Variants of a minibinder against a rhodanese domain-containing protein

The target is a rhodanese domain-containing protein from Alphaproteobacteria.

Target sequence: MRKALVLLVPLLIATTPALAQTEAPVRLQQNPQIDYATFSALVRDLGPVREARRLGWTAFAKAAARDNAILLDARSADAFAKGHLKGAINLPFTDFTAESLQAVLGNDPDRPIYIYCNNNFSDHRPPVPLKSAPLALNIPTFINLHGYGYRNIWELADVIDSAAPDVVWETSAP

Starting binder sequence: MTFLEQLYDVMGMTESQRQRFLAAYQRFEREFAARLEAAGKTEMDYDDAVVFYREFNDLFNKFVEEVVVPEERAQ

Predicted structure:
């Protein structure tokens, strides 16, 4: 037997004029519910889109305080309980589904959503420990929200101090 | 709604502020187009688009800090 199909070696079967094609080796089943190619395209295409949707702290705080705004904190429930921006709603990133996002954000793709993460804070300790820059939670959060069909997403651009006078930091009880 | 309309809406900008920002944006856009032309380009590539939106974002956030917030406070 040949080449690539190769590894195949085996079997042979003496033969067979009837075989129309060489057989491929057994391969793992494709799972169409996991789509790396589309994810790679999202990451690439959203680079410039995300740049346009970065807000400095003053603009972010003003926009997030408006009645129709959702200030989304995608950190763990434990981190959220230990400290978060006033007015934030917690939905941990690992809980994102079409259903959970709809329950928190509603059905309007244009409803404004404001996101922040650990790397927006100079604290660098729990509940906002610094993550590696390419792995900052805002990155997958922005991409996931866009992939689920939300289009009016805004990201905090600044690094701020949770103790600064213009930052209202909350805890969920001791 | 358009991207600029979303920006105006999320910041609660007045019609006067929207017109002033639009004028600043159109100037920025012309200047950016001139930079591309001087570099021998007829359109933006990916890296150009990232730079464009970063500079746009700086323009917008500066406008919010220097115009939108102070005028709201003066009301």
């Amino acid at each position: 037997m040949r080449k690539a199909l190769v590894l195949l070696v085996p079997l042979l079967i003496a033969t067979t004029p009837a075989l129309a094609q060489t057989e491929a080796p057994v391969r793992l089943q494709q799972n169409p519910q996991i789509d790396y190619a589309t994810f790679s395209a999202l990451v690439r295409d959203l680079g410039p889109v995300r740049e346009a949707r970065r807000l400095g702290w003053t603009a972010f705080a003003k926009a997030a305080a408006r009645d129709n705004a959702i200030l989304l904190d995608a950190r763990s429930a434990d981190a959220f309980a230990k400290g978060h921006l006033k007015g934030a709603i917690n939905l941990p990133f690992t809980d994102f589904t079409a259903e959970s996002l709809q329950a928190v954000l509603g059905n309007d793709p244009d409803r404004p959503i404001y996101i922040y993460c650990n790397n927006n804070f100079s604290d660098h300790r729990p509940p906002v420990p610094l993550k590696s820059a390419p792995l900052a939670l805002n990155i997958p959060t922005f991409i996931n929200l866009h992939g689920y069909g939300y289009r009016n997403i805004w990201e905090l651009a600044d690094v701020i101090d949770s103790a600064a006078p213009d930052v209202v930091w909350e805890t969920s009880a001791p | 709604m358009t991207f600029l309309e979303q920006l105006y809406d999320v910041m609660g900008m007045t019609e006067s502020q929207r017109q002033r920002f639009l004028a600043a944006y159109q100037r920025f856009e012309r200047e950016f187009a001139a930079r591309l032309e001087a570099a021998g380009k007829t359109e933006m590539d990916y890296d150009d688009a990232v730079v464009f939106y970063r500079e746009f974002n700086d323009l917008f956030n500066k406008f919010v800090e220097e115009v939108v917030v102070p005028e709201e406070r003066a009301q």

All structures and outcomes described here are computed predictions, and none comes from a laboratory measurement.

The F3I mutant should bind the target far more avidly than the starting design. In the binder's first helix, F3 lies against target A52, R53 and W154, while the smaller I3 keeps only the first two. Binder N57, in the third helix, gains contact with target E51 and A52 and a hydrogen bond to the A52 backbone. Removing the ring may let that helix settle more closely. This candidate becomes the baseline.

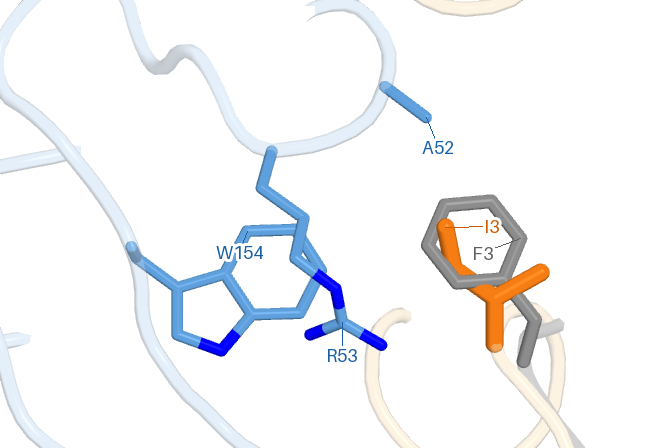
F3I beside target A52, R53 and W154, with the old side chain in gray, the new one in orange and target residues in blue. The close-ups each come from a single predicted structure, whose polar contacts are dashed; the discussion ignores those that don't recur across predictions.

Our model estimates that M11F/Y53G leaves binding essentially unchanged. Binder M11, in the first helix, meets target A59 and K62, and phenylalanine adds L55 and A63. In the third helix, glycine gives up nearly all of the tyrosine's contact with target P48, E51 and A52. A gain may offset a loss, but the pair cannot establish this. Neither edit is kept.

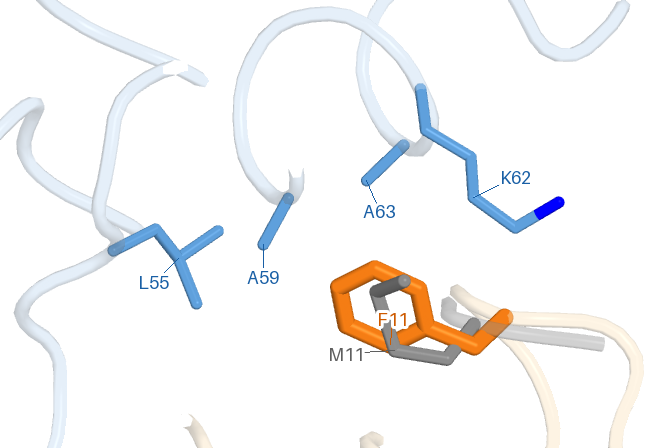
M11F beside target L55, A59, K62 and A63.

With M11D, the binder is predicted to engage the target less readily than the baseline. The short, charged aspartate only grazes target A59, K62 and R66, forming no salt bridge with either basic residue. Losing methionine's nonpolar packing probably outweighs gains elsewhere, including a salt bridge from binder D58 to target R54.

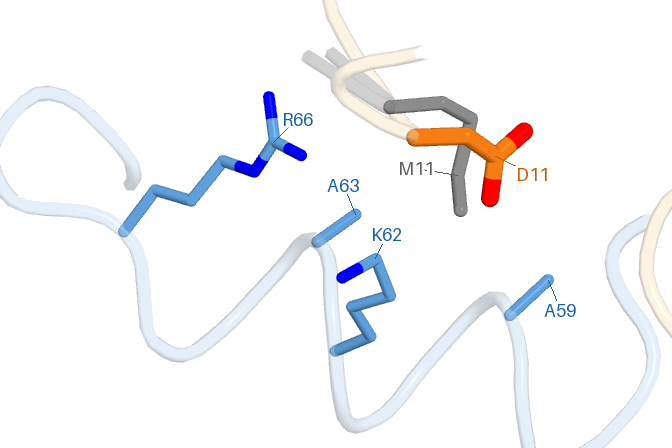
M11D beside target A59, K62, A63 and R66.

The M11W mutant should bind far less avidly than the baseline. Tryptophan retains target A59 and K62 and reaches A63, but binder I3 loses target A52 and binder V64 loses target A59. The bulky indole may be accommodated at the expense of packing on both helices. M11 stays.

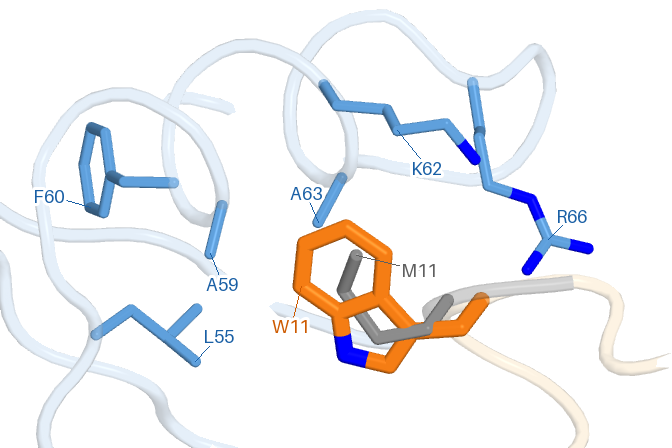
M11W among target L55, A59, K62, A63 and R66.

The model estimates that V10M makes little difference to binding. Binder V10, in the first helix, rests on target P112 and W154. Methionine keeps W154 but trades P112 for target L55 and A63. Binder D9 gains a salt bridge to target R66, while binder Q6 loses its hydrogen bond to target D110. These exchanges appear to balance, and the baseline stands.

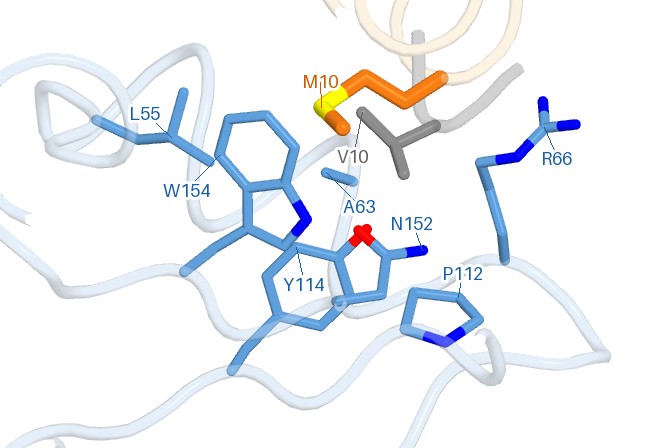
V10M among target L55, A63, P112 and W154.

Carrying V10I, the binder is expected to bind more readily. Isoleucine preserves valine's contacts with target P112 and W154 and adds L55, although binder Q6 again loses its bond to target D110. Unlike flexible methionine, isoleucine keeps valine's branched shape while adding a carbon, which plausibly fills this nonpolar patch better. The baseline is now F3I/V10I.

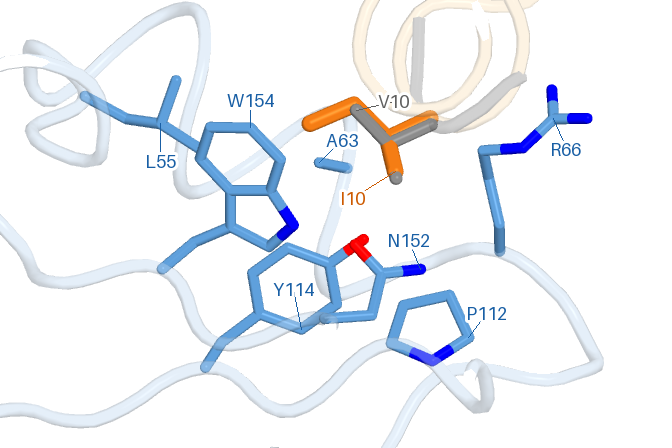
V10I among target L55, A63, P112, Y114 and W154.

The R54F/N57V mutant should bind much less avidly than the baseline. In the third helix, phenylalanine still touches target E51 but cannot reproduce the salt bridge made by binder R54. Valine likewise cannot replace the hydrogen bonds from binder N57 to the backbone of target A52 and R54. Leaving these polar groups without partners is a likely cost, though neither edit's share is isolated. Both are dropped.

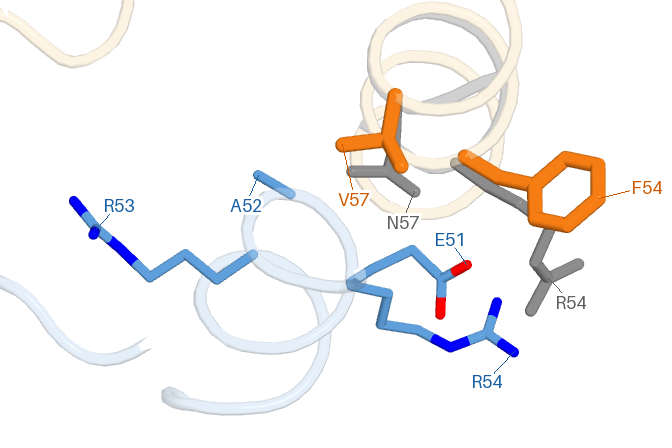
R54F/N57V beside target E51, A52, R53 and R54.

By the model's estimate, D9W/V68Y diminishes binding. In the first helix, W9 keeps the backbone hydrogen bond to target R66 and adds contact with P112. In the third, Y68 lies against target K62, which valine scarcely reaches, and binder E72 loses its salt bridge to that lysine. This loss may contribute, but either edit could be responsible, and neither is retained.

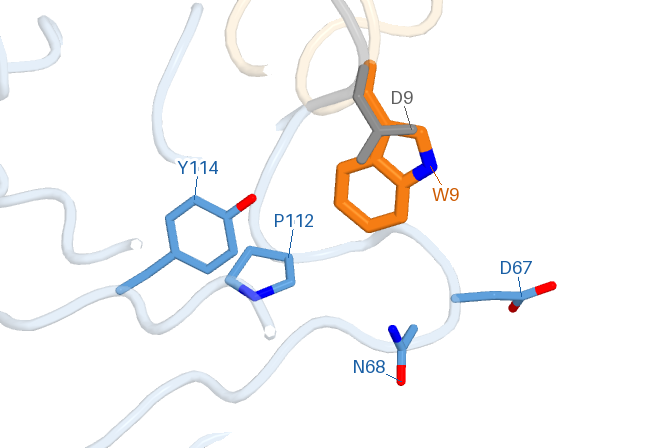
D9W near target D67, N68, P112 and Y114.

With Y46L, the binder is predicted to bind less readily. Binder Y46, in the third helix, contacts target R44 and P48 and hydrogen-bonds to the R44 backbone. Leucine keeps the packing but has no hydroxyl for the bond, and binder N57 also loses packing against target E51 and A52. Nonpolar contact alone seems insufficient here, so Y46 stays.

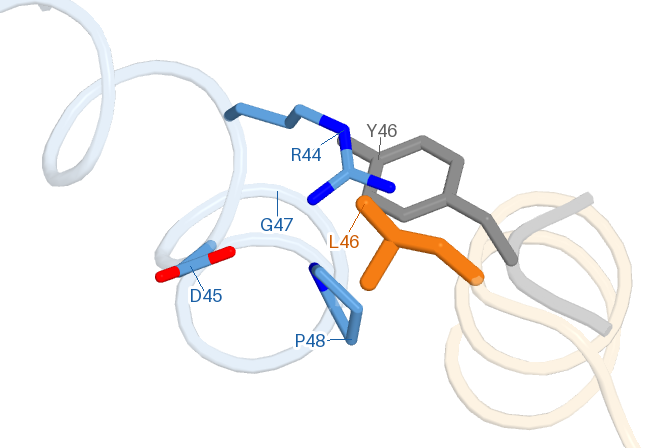
Y46L beside target R44, D45, G47 and P48.

The Y53S/N57S mutant should bind more avidly than the baseline. Binder S53 retains the tyrosine's contacts with target P48, E51 and A52 and adds a hydrogen bond to the P48 backbone. Binder S57 bonds to the backbone of target E51 and A52, where asparagine bonds to A52 and R54. Short polar side chains may suit this close approach between helices, although the benefit can only be assigned to the pair. Both edits join the baseline.

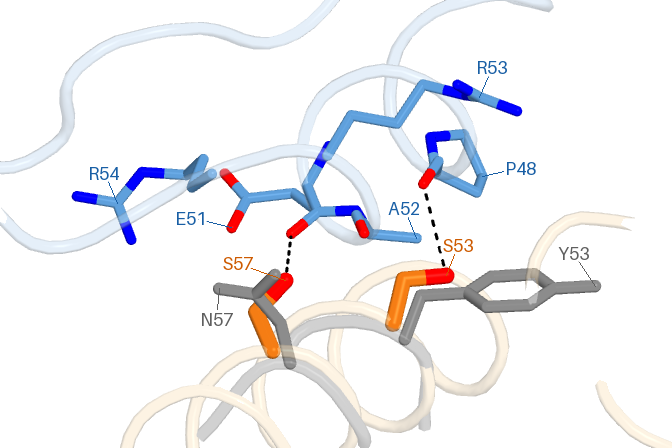
Y53S/N57S beside target P48, E51, A52, R53 and R54.

Our model estimates that F56I does not appreciably change binding. Binder F56, in the third helix, touches target A52, whereas isoleucine has no consistent partner. Contacts shift elsewhere, with binder I10 exchanging target A63 and P112 for L55. The ring's contact appears dispensable, but the edit is not adopted.

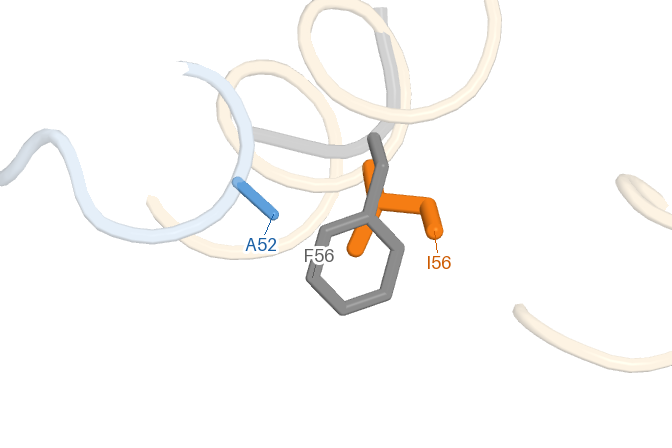
F56I near target A52.

Given Y46E, the binder is expected to bind as before. Glutamate gives up contact with target P48 and the hydrogen bond to the R44 backbone, but forms a salt bridge with that arginine. Together with the leucine result, this suggests that either kind of polar link to target R44 will serve. The baseline keeps Y46.

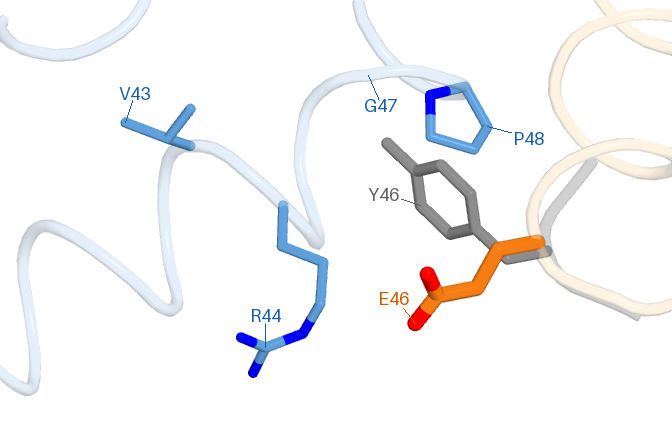
Y46E beside target V43, R44, G47 and P48.

The Y46V/F60D mutant should bind less avidly than the baseline. Valine loses target R44 and only brushes P48. Farther along the third helix, aspartate gives up the packing of binder F60 against target L55 and brings a charge to a nonpolar site. Either change could account for the decline, and the candidate is set aside.

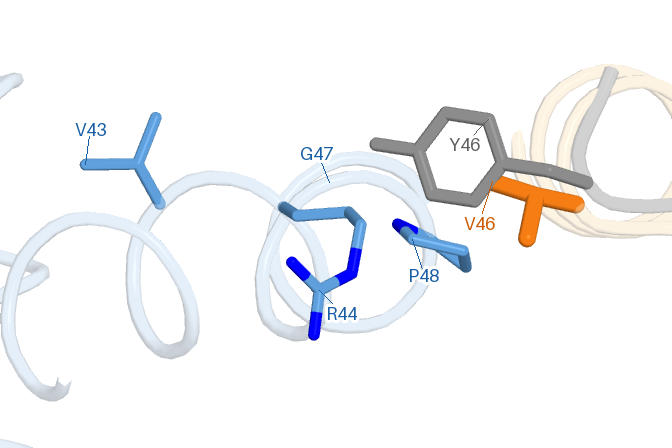
Y46V near target V43, R44, G47 and P48.

The model predicts no clear change in binding from G12E. Binder G12, in the loop after the first helix, hardly reaches target R66. Glutamate forms a salt bridge with it, as does binder D9. The added contacts do not explain the flat result, though charge pairs exposed to water often contribute little. G12 stays.

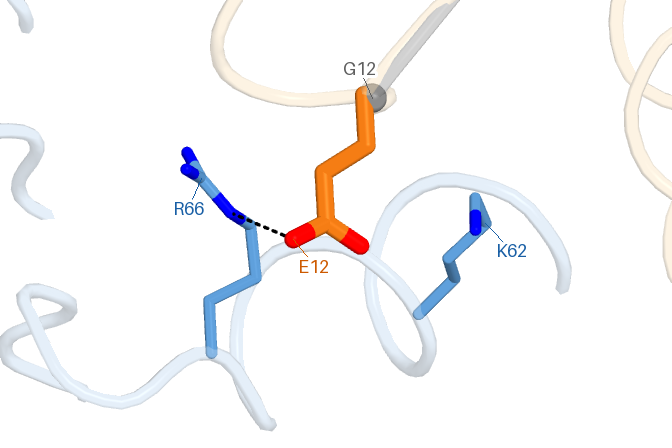
G12E near target K62 and R66.

With Q6R, the binder is predicted to bind about as readily as the baseline. Binder Q6, in the first helix, hydrogen-bonds to target R53 and touches N152. Arginine adds a salt bridge to target D110 and contact with W154, but replaces the hydrogen bond with a like charge near R53. Attraction and repulsion may cancel, and the edit is not kept.

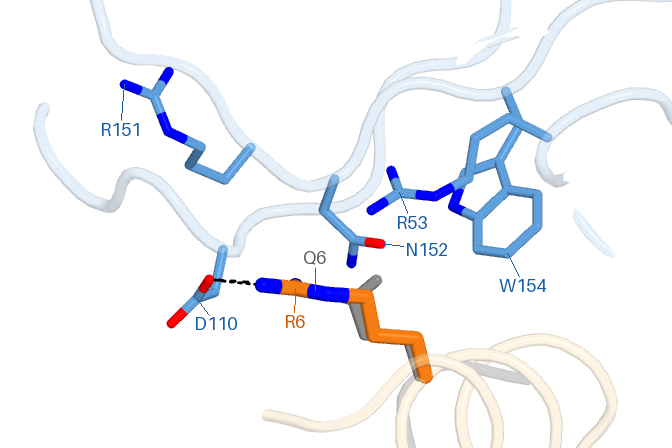
Q6R among target R53, D110, R151, N152 and W154.

The A49I mutant should bind much as the baseline does. Alanine and isoleucine at this third-helix position both touch only target P48, so the extra bulk finds no new partner. A49 stays.

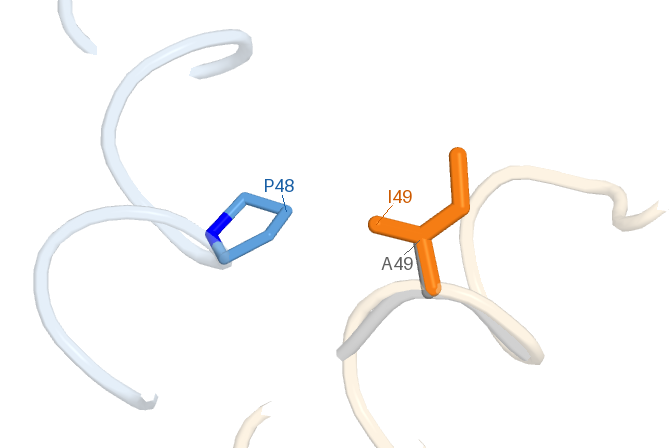
A49I beside target P48.

Our model estimates that Q6M leaves binding about the same. Methionine loses the hydrogen bond to target R53, keeps N152 and adds R151. As with arginine, glutamine's bond appears replaceable by other contacts. The baseline is unchanged.

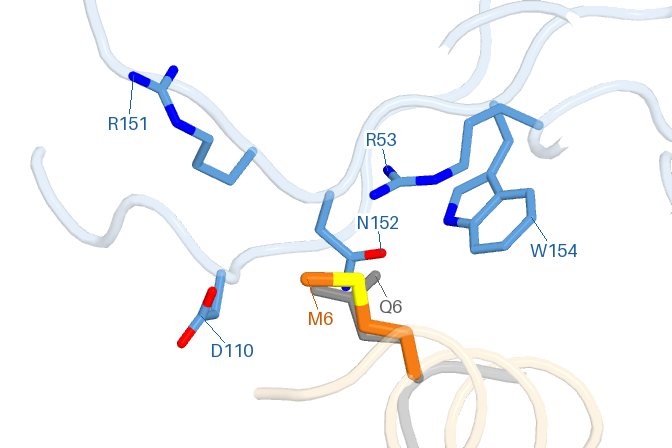
Q6M among target R53, D110, R151, N152 and W154.

With S53N, the binder is expected to bind as before. Asparagine keeps the hydrogen bond to the backbone of target P48 and the contacts with E51 and A52, while losing packing against P48. Another small hydrogen-bond donor thus seems adequate, and S53 stays.

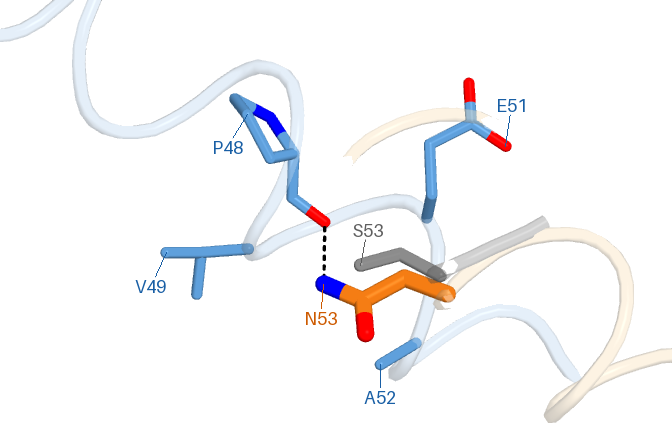
S53N beside target P48, V49, E51 and A52.

The best design overall is F3I/V10I/Y53S/N57S, which has a confidently modelled interface and is predicted to bind far better than the starting design.

Final binder sequence: MTILEQLYDIMGMTESQRQRFLAAYQRFEREFAARLEAAGKTEMDYDDAVVFSREFSDLFNKFVEEVVVPEERAQ

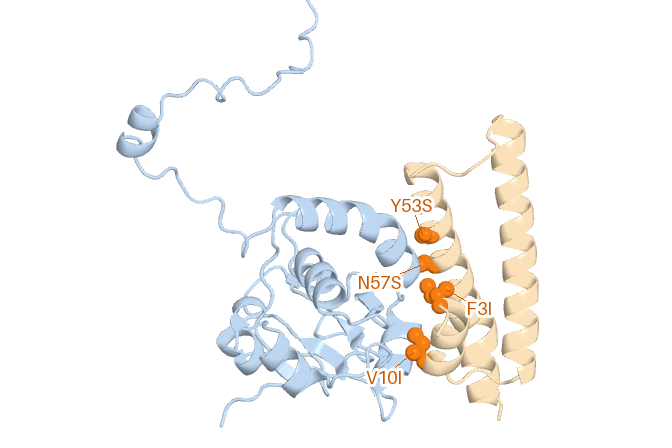
The final complex, with the target in pale blue, the binder in pale orange and the side chains of F3I/V10I/Y53S/N57S as orange spheres.

On the binder's first helix, the predictions favor medium-sized nonpolar side chains: I3 against target A52, R53 and W154, I10 against target A63, P112, Y114 and W154, and M11 against target A59, K62 and A63. On the third helix, they favor small hydrogen-bond donors at positions 53 and 57, facing the target backbone from P48 to A52, and a residue at 46 that makes a polar link to target R44. Binder L7 on target W154 and binder N61, bonded to the backbone of target R54 and G56, also contribute contacts but are not varied.

The predictions disfavor phenylalanine at binder position 3, aspartate or tryptophan at 11, and leucine at 46. Paired edits suggest, less certainly, avoiding valine at 57 and preserving binder F60 on target L55 and the salt bridges from binder R54 and E72 to target E51 and K62, respectively. Binder positions 6, 12, 49 and 56 tolerate the substitutions tried, with no predicted gain in binding.